User: The target is a type II toxin-antitoxin system RelE/ParE family toxin from Pseudomonadota: MKTIIPRQLARSDVEAAIDYYAREAGTEVTHGFIGALQAAYASIASHPEAGSLRYAYELGLPDLRSVSLKRYPYLIFYRDQPDHVDVWRVLHAKRDNPQWMQEPNNH

The starting design is an antibody Fv: VH: EVQLVQSGAEVKKPGSSVKVSCKASGGNFRFQSISWVRQAPGQGLEWMGVIVPLLRYLNYAQKFQGRVTITADESTSTAYMELSSLRSEDTAVYYCARGEYHSGALTSWGQGTLVTVSS VL: NFMLTQPHSVSESPGKTVTISCTRSSGSITSSPVQWYQQRPGSAPTTVIYENSKRPSGVPDRFSGSIDSSSNSASLTISGLKTEDEADYYCQSYDSDTLALVFGGGTKLTVL

Here is the predicted structure of the unmutated complex.
Amino acid sequence: MKTIIPRQLARSDVEAAIDYYAREAGTEVTHGFIGALQAAYASIASHPEAGSLRYAYELGLPDLRSVSLKRYPYLIFYRDQPDHVDVWRVLHAKRDNPQWMQEPNNH
Amino acid sequence: EVQLVQSGAEVKKPGSSVKVSCKASGGNFRFQSISWVRQAPGQGLEWMGVIVPLLRYLNYAQKFQGRVTITADESTSTAYMELSSLRSEDTAVYYCARGEYHSGALTSWGQGTLVTVSS
Amino acid sequence: NFMLTQPHSVSESPGKTVTISCTRSSGSITSSPVQWYQQRPGSAPTTVIYENSKRPSGVPDRFSGSIDSSSNSASLTISGLKTEDEADYYCQSYDSDTLALVFGGGTKLTVL
């Protein structure tokens, strides 16, 4: 079972998702999101090779894998490394907003 | 099919900067991988870096780290490469190219932009 | 970090077959797929082989790519040489740790 290591941008993605659900949907939905994320991380840690390569092909990024969260429209983008899982992003599958992605400096 | 059209040739003095543009058409820009590759006169191809707008992914070749800045403007479907502190050795044709497939093969290339650095 | 070494030049007669080698200096040639590009004078490169042996649409089947793990190399083979095949040819792979692209030094093919 590999260690999950999220990049700074992936941690920011999760914080933004939590803030969104806390504001728009309340505590119970927010805890559900955190639980779904933790379950997805555990699944990736156990079977890092199982994630989809669909976006690797489209984006031309070798070995980039993705896994969707259960019940939440989010994708985890990651690469499987020899001793850890490198999590790049946690993005909303439908609500990709160009405005937040166009910031000059990525937080 | 993606087409890439670059800005025109430039003549620069040592110590200045250059910013080359690469306008993409024929696809969804934010799902593209745009690499920058240069070629000095009579020399081989040299990869400089890549941007993937969807992921805000940037990767710079170590040789250019600190001097190159790659950006993208999704509203205009345009990628940019800026190289600072120019030297005569930076005289080259600069290409943008789209990567795809699992290998990141550069399948579509811009026409190239000649940058000449001379005193 | 690794280098890809190609012969400086090769030449062969029309109708014959040429093979251009691409040898990886460290790590295995099988660690990352190899691409091949053709560049005519004054033009941008075009892809002739990707993922070791696959051809993009429009590339004739007389272009083929192969991998030899025992010599740690990739090869581009062009059969039935035509005068329009005269160009520079580059192999390319990537560093699997950093995802940096690495090009070979290029090979000038002359068709005599």

How does it sit on the target?

Advisor: All structures and binding changes here are computed predictions of each variant's interface, not measurements. HC and LC mark the antibody's heavy and light chains, each numbered sequentially.

In CDR-H2, HC Val52, Leu54, Leu55 and Tyr57 cover a hydrophobic patch formed by target Leu59, Leu61, Phe77 and Trp88. HC Arg56 rests on target Leu9, near the like-charged target Arg89. In CDR-H1, HC Arg30 forms a salt bridge with target Asp96, and HC Phe31 meets target Leu59. In CDR-H3, HC Tyr101 and His102 lie against target Tyr57. LC Tyr94, Ser96 and Leu99 together engage target Pro62, Arg79 and Trp88.

User: Call the best design so far the template. What is the net effect of changing its HC tyrosine 101 to glycine?

Advisor: A large net gain in predicted binding. The tyrosine lies against target Tyr57, and their backbones share a hydrogen bond. Glycine gives up the packing but keeps the bond. Losing the ring may relieve crowding or let the loop settle more comfortably. This candidate becomes the template.

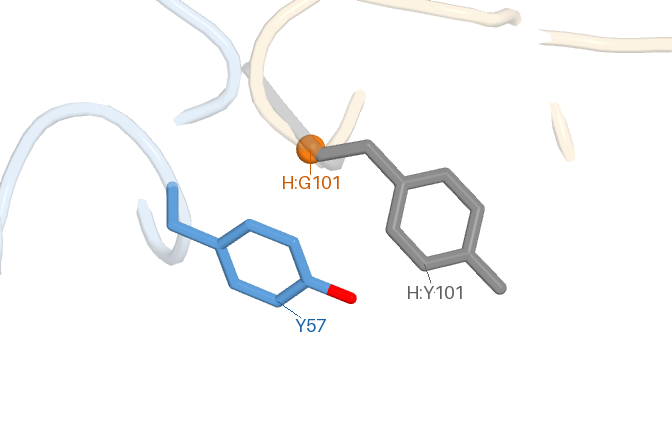
HC tyrosine 101 to glycine beside target Tyr57, with the old side chain in gray, the new residue in orange and the target in blue. Only one of the repeated predictions is pictured each time, with dashes for its possible hydrogen bonds; the text follows the consensus of the predictions, so the two can differ.

User: Does HC glutamate 100 to asparagine undermine what the template does well?

Advisor: Yes, it severely undermines predicted binding, so the template stays. Both residues only graze target Tyr57 and Gly60, leaving the loss unexplained by contacts. Asparagine is both shorter and uncharged, and this candidate cannot separate those effects.

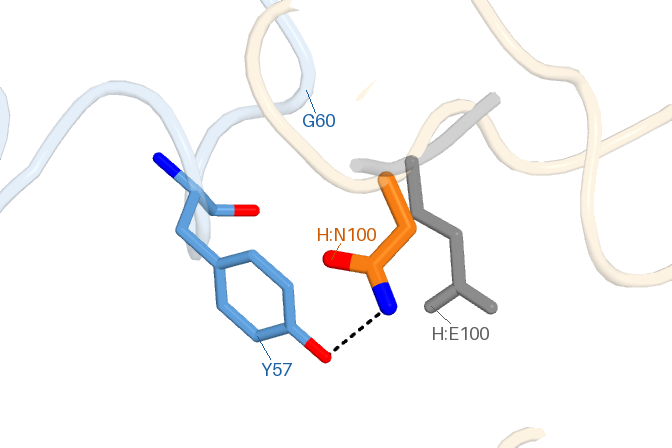
HC glutamate 100 to asparagine, with target Tyr57 and Gly60.

User: How does HC glutamate 100 to glutamine rank against the template?

Advisor: Above it in predicted binding. Glutamine settles against target Tyr57, which glutamate only brushes. It keeps glutamate's length and shares asparagine's neutral amide, suggesting that dropping the charge helps provided the reach is preserved. The substitution joins the template.

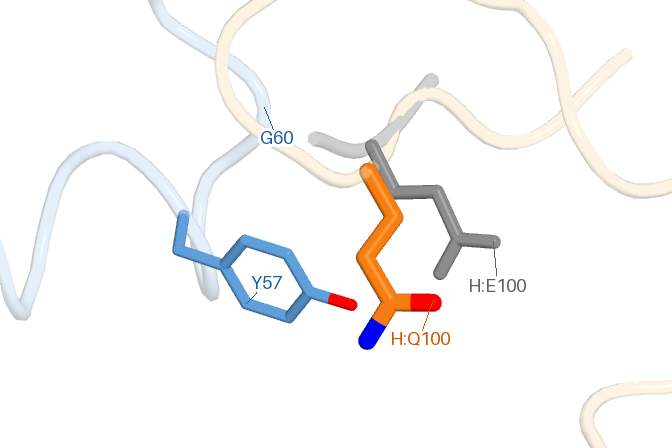
HC glutamate 100 to glutamine, with target Tyr57 and Gly60.

User: What is the net effect of HC phenylalanine 31 to arginine?

Advisor: Essentially none is predicted. In the current template, phenylalanine only skims target Glu58 and Leu59. Arginine reaches target Glu58 with a salt bridge and target Asn97 with a hydrogen bond. These may merely repay the cost of taking polar groups out of water. Phenylalanine stays.

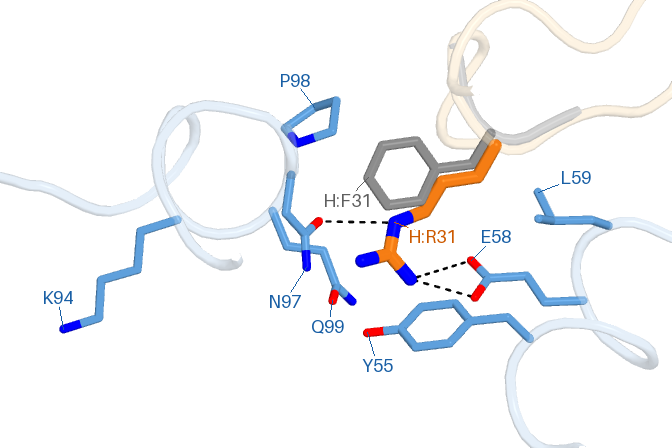
HC phenylalanine 31 to arginine, with target residues including Glu58, Leu59 and Asn97.

User: Does HC tyrosine 57 to leucine undermine the template?

Advisor: Yes, predicted binding falls sharply, and tyrosine is retained. Leucine still meets target Leu61 and Trp88, but LC Leu99 loses its contact with target Pro62. A flat aromatic ring may suit the surface around the tryptophan better than a branched side chain, though the contacts alone do not establish that.

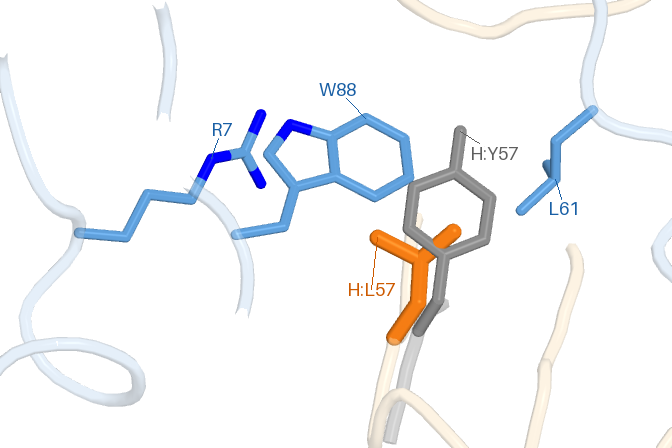
HC tyrosine 57 to leucine, with target Arg7, Leu61 and Trp88.

User: Where does HC leucine 55 to isoleucine rank?

Advisor: Far below the template in modelled binding. Leucine nestles among target Leu59, Phe77, Trp88 and Arg89. Isoleucine keeps the backbone hydrogen bond to target Arg89, but its packing shifts to target Trp88 and Leu91, while HC Leu54 loses target Leu91. Branching closer to the backbone apparently spoils the fit despite similar hydrophobicity. Leucine stays.

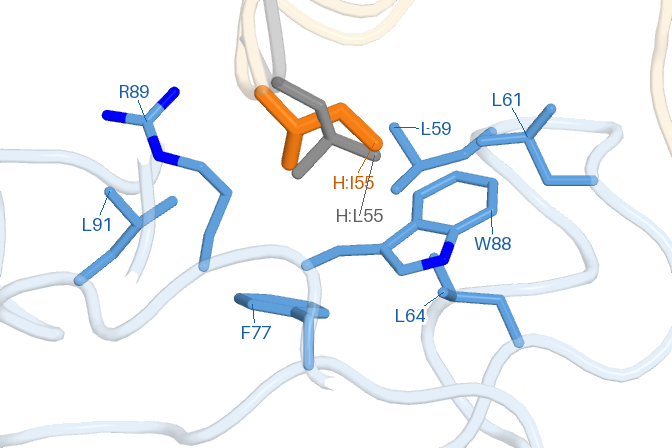
HC leucine 55 to isoleucine, with target residues including Leu59, Phe77, Trp88, Arg89 and Leu91.

User: What is the net effect of HC histidine 102 to serine?

Advisor: A net loss in predicted binding. The histidine ring rests against target Leu53 and Tyr57, whereas serine makes only glancing contact with target Tyr57 and Pro62. Serine is probably too small to cover that surface, and the template keeps histidine.

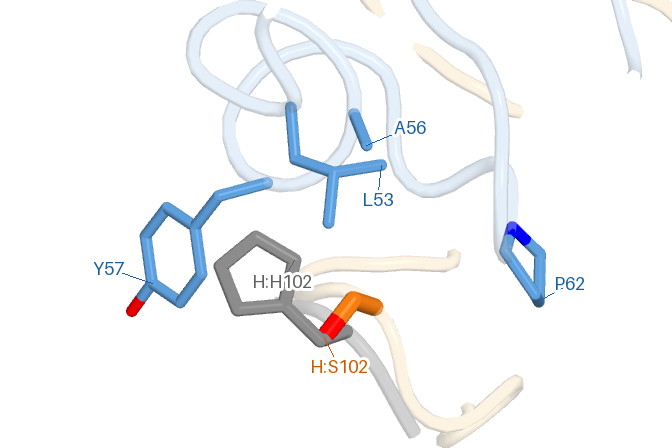
HC histidine 102 to serine, with target Leu53, Ala56, Tyr57 and Pro62.

User: Does HC serine 103 to tyrosine undermine the template?

Advisor: Yes, binding is predicted to weaken, so serine remains. Tyrosine presses against target Pro62, which serine scarcely reaches, and HC Ser33 gains a hydrogen bond to the backbone of target Leu59. Those added contacts do not explain a loss; perhaps the loop accommodates the ring poorly.

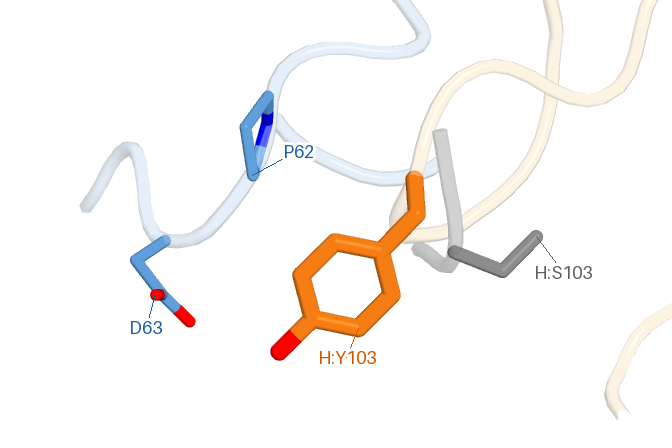
HC serine 103 to tyrosine, with target Pro62 and Asp63.

User: How does HC asparagine 28 to histidine rank?

Advisor: Level with the template in predicted binding. A faint contact with target Asp96 gives way to a faint one with target Trp100. The position seems too peripheral for this exchange to matter, and it is not carried forward.

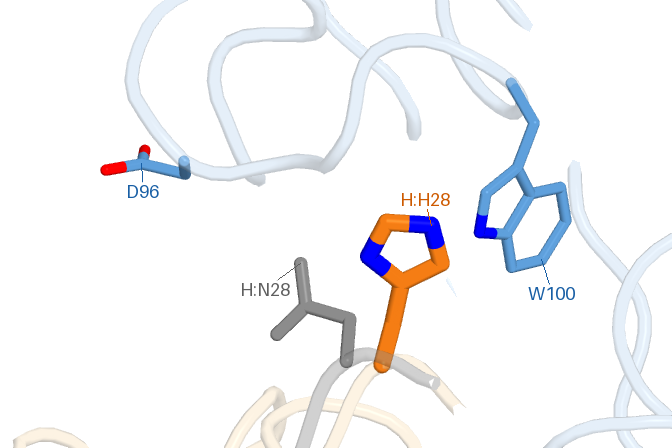
HC asparagine 28 to histidine, with target Asp96 and Trp100.

User: What is the net effect of HC glycine 104 to leucine?

Advisor: A large loss in computed binding. Leucine leans on target Pro62, which glycine only grazes. Covering a proline ring can be favorable, but here the cost in space or backbone freedom may outweigh it. Glycine stays.

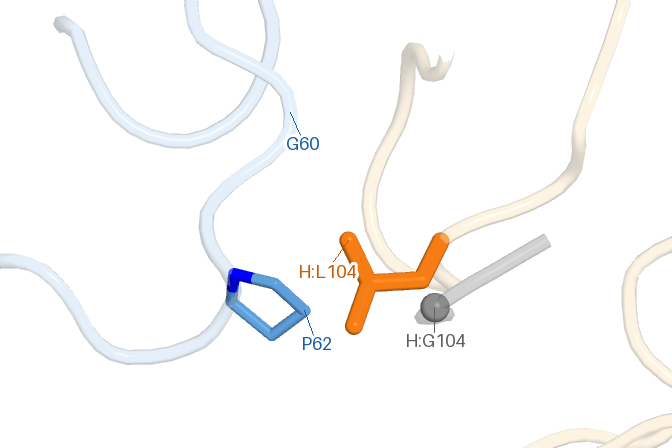
HC glycine 104 to leucine, with target Gly60 and Pro62.

User: Does HC glycine 99 to glutamine undermine what the template does well?

Advisor: No, it builds on it, improving predicted binding. Glycine hardly meets target Leu59 and Gly60, while glutamine lies against target Gly60 and hydrogen bonds to its backbone. HC Ser33 also gains a bond to the backbone of target Leu59. Meanwhile, HC Tyr57 loses target Leu61 and LC Leu99 loses target Pro62. Satisfying the target loop's polar backbone plausibly outweighs that lost packing. This candidate becomes the template.

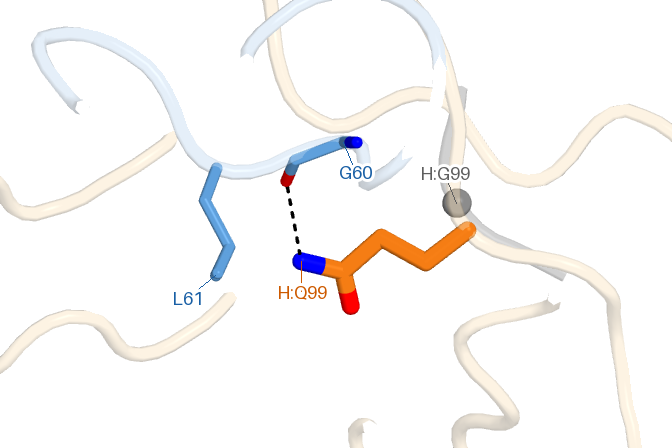
HC glycine 99 to glutamine, with target Gly60 and Leu61.

User: Where does HC glycine 104 to aspartate rank?

Advisor: Far below the template in predicted binding, so glycine remains. It lightly brushes target Gly60 and Pro62, but the aspartate candidate cannot be placed reliably, leaving its contacts unknown. With both a hydrophobic and a charged replacement faring badly, glycine's small size or flexibility probably matters here.

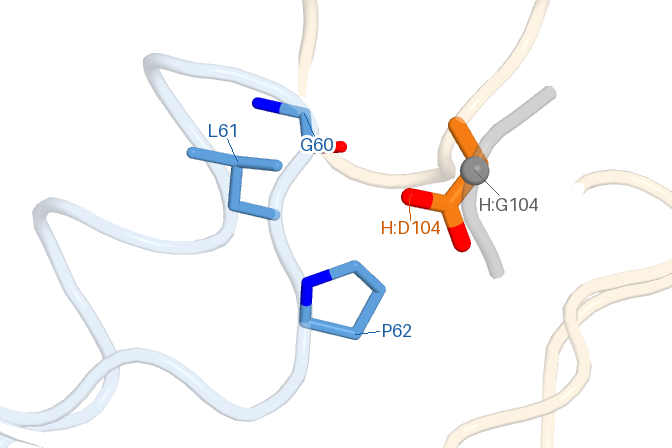
HC glycine 104 to aspartate, with target Gly60, Leu61 and Pro62.

User: What is the net effect of HC phenylalanine 31 to tyrosine?

Advisor: No appreciable change in expected binding. Phenylalanine now lies against target Pro98 and Trp100, while tyrosine meets target Asp96 and Pro98. This looks like an even trade of neighbors, and the template is unchanged.

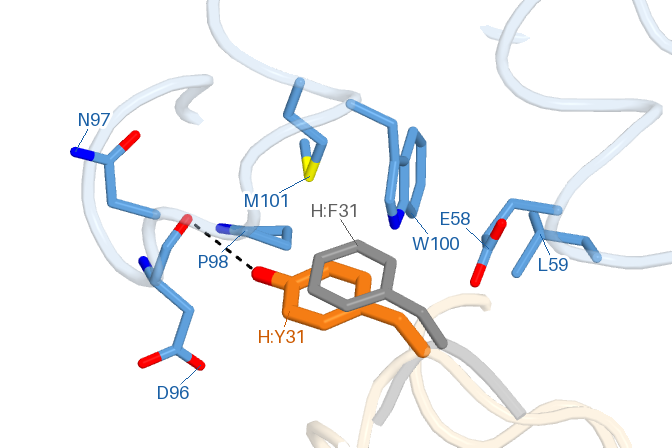
HC phenylalanine 31 to tyrosine, with target residues including Asp96, Pro98 and Trp100.

User: Does HC phenylalanine 31 to lysine undermine the template?

Advisor: No, it keeps pace in predicted binding. Lysine retains target Trp100, gives up target Pro98 and forms a salt bridge with target Glu58, while HC Leu54 picks up target Tyr55. However, HC Arg98 loses its own salt bridge with target Glu58 and its hydrogen bond to that residue's backbone. One charge partner seems simply to replace another. Phenylalanine stays.

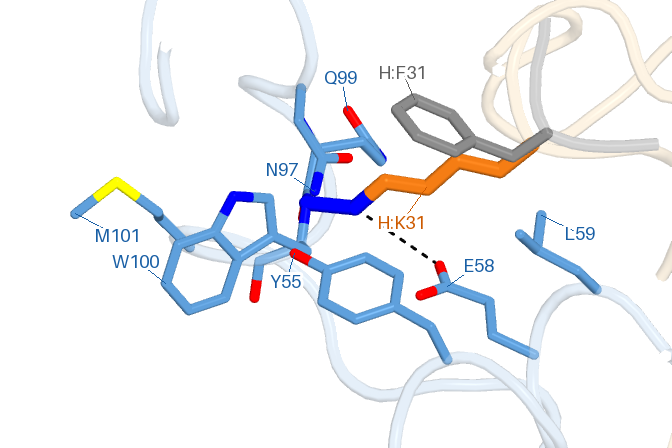
HC phenylalanine 31 to lysine, with target residues including Tyr55, Glu58 and Trp100.

User: How does HC asparagine 28 to phenylalanine rank?

Advisor: About level with the template in modelled binding. Asparagine now has no consistent partner. Phenylalanine reaches target Pro98, and HC Phe31 adds contact with target Glu58. Extra packing at this edge appears to count for little, and asparagine is kept.

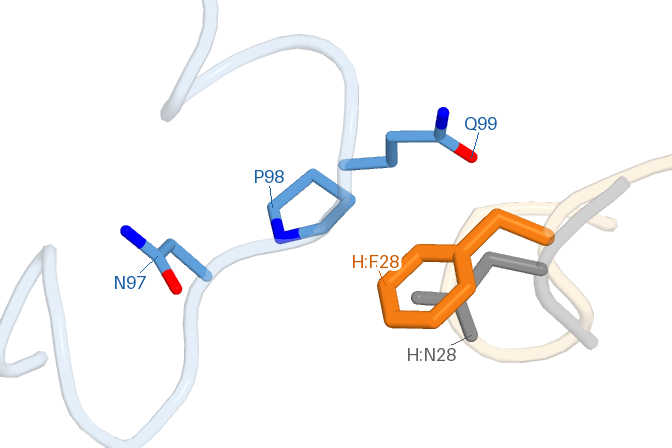
HC asparagine 28 to phenylalanine, with target Asn97, Pro98 and Gln99.

User: What is the net effect of HC leucine 54 to valine?

Advisor: A large net loss in predicted binding, so leucine stays. It spans target Leu59 and Leu91. The shorter, beta-branched valine may fail to bridge them, but this is tentative because the candidate has no dependable modelled position on the target.

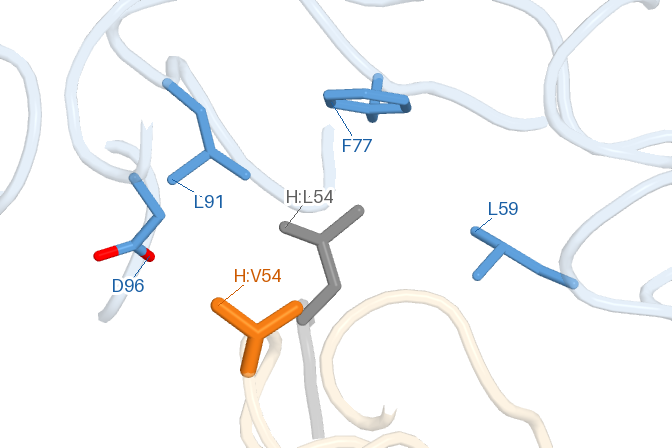
HC leucine 54 to valine, overlaid on the template's pose, with target Leu59, Phe77, Leu91 and Asp96.

User: Which design is best overall?

Advisor: The one combining HC glycine 99 to glutamine, HC glutamate 100 to glutamine and HC tyrosine 101 to glycine. It is predicted to bind far better than the start, with a confidently modelled interface.

Its sequence is: VH: EVQLVQSGAEVKKPGSSVKVSCKASGGNFRFQSISWVRQAPGQGLEWMGVIVPLLRYLNYAQKFQGRVTITADESTSTAYMELSSLRSEDTAVYYCARQQGHSGALTSWGQGTLVTVSS VL: NFMLTQPHSVSESPGKTVTISCTRSSGSITSSPVQWYQQRPGSAPTTVIYENSKRPSGVPDRFSGSIDSSSNSASLTISGLKTEDEADYYCQSYDSDTLALVFGGGTKLTVL

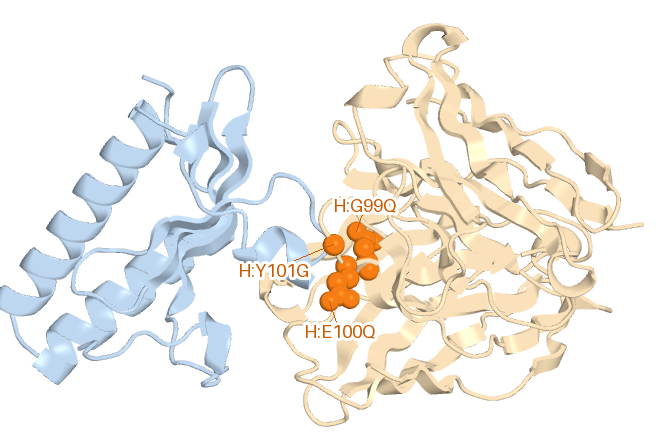
The whole final complex, with the target in pale blue, the binder in pale orange and side chains that differ from the start as orange spheres.

User: What does this target want from a binder?

Advisor: The predictions favor closely fitted hydrophobic side chains in CDR-H2: HC Leu54 against target Leu59 and Leu91, HC Leu55 among target Leu59, Phe77 and Trp88, and aromatic HC Tyr57 against target Trp88. Even conservative replacements there are predicted to be costly.

In CDR-H3, they favor long, neutral amides, with HC Gln99 bonding to the backbone of target Gly60 and HC Gln100 preferred over glutamate or asparagine. HC Gly101 keeps a backbone bond to target Tyr57 without bulk, and HC His102 supplies a ring against that same residue.

HC Arg30 pairs with target Asp96, HC Arg98 with target Glu58, and LC Tyr94, Ser96 and Leu99 cover target Pro62, Arg79 and Trp88, though no substitution tests these directly. HC positions 28 and 31 tolerate the replacements tried without benefiting.

The predictions argue against shortening HC positions 54, 100 or 102, moving the branch at HC position 55, or enlarging HC Ser103 or Gly104, even when the added bulk makes a new contact.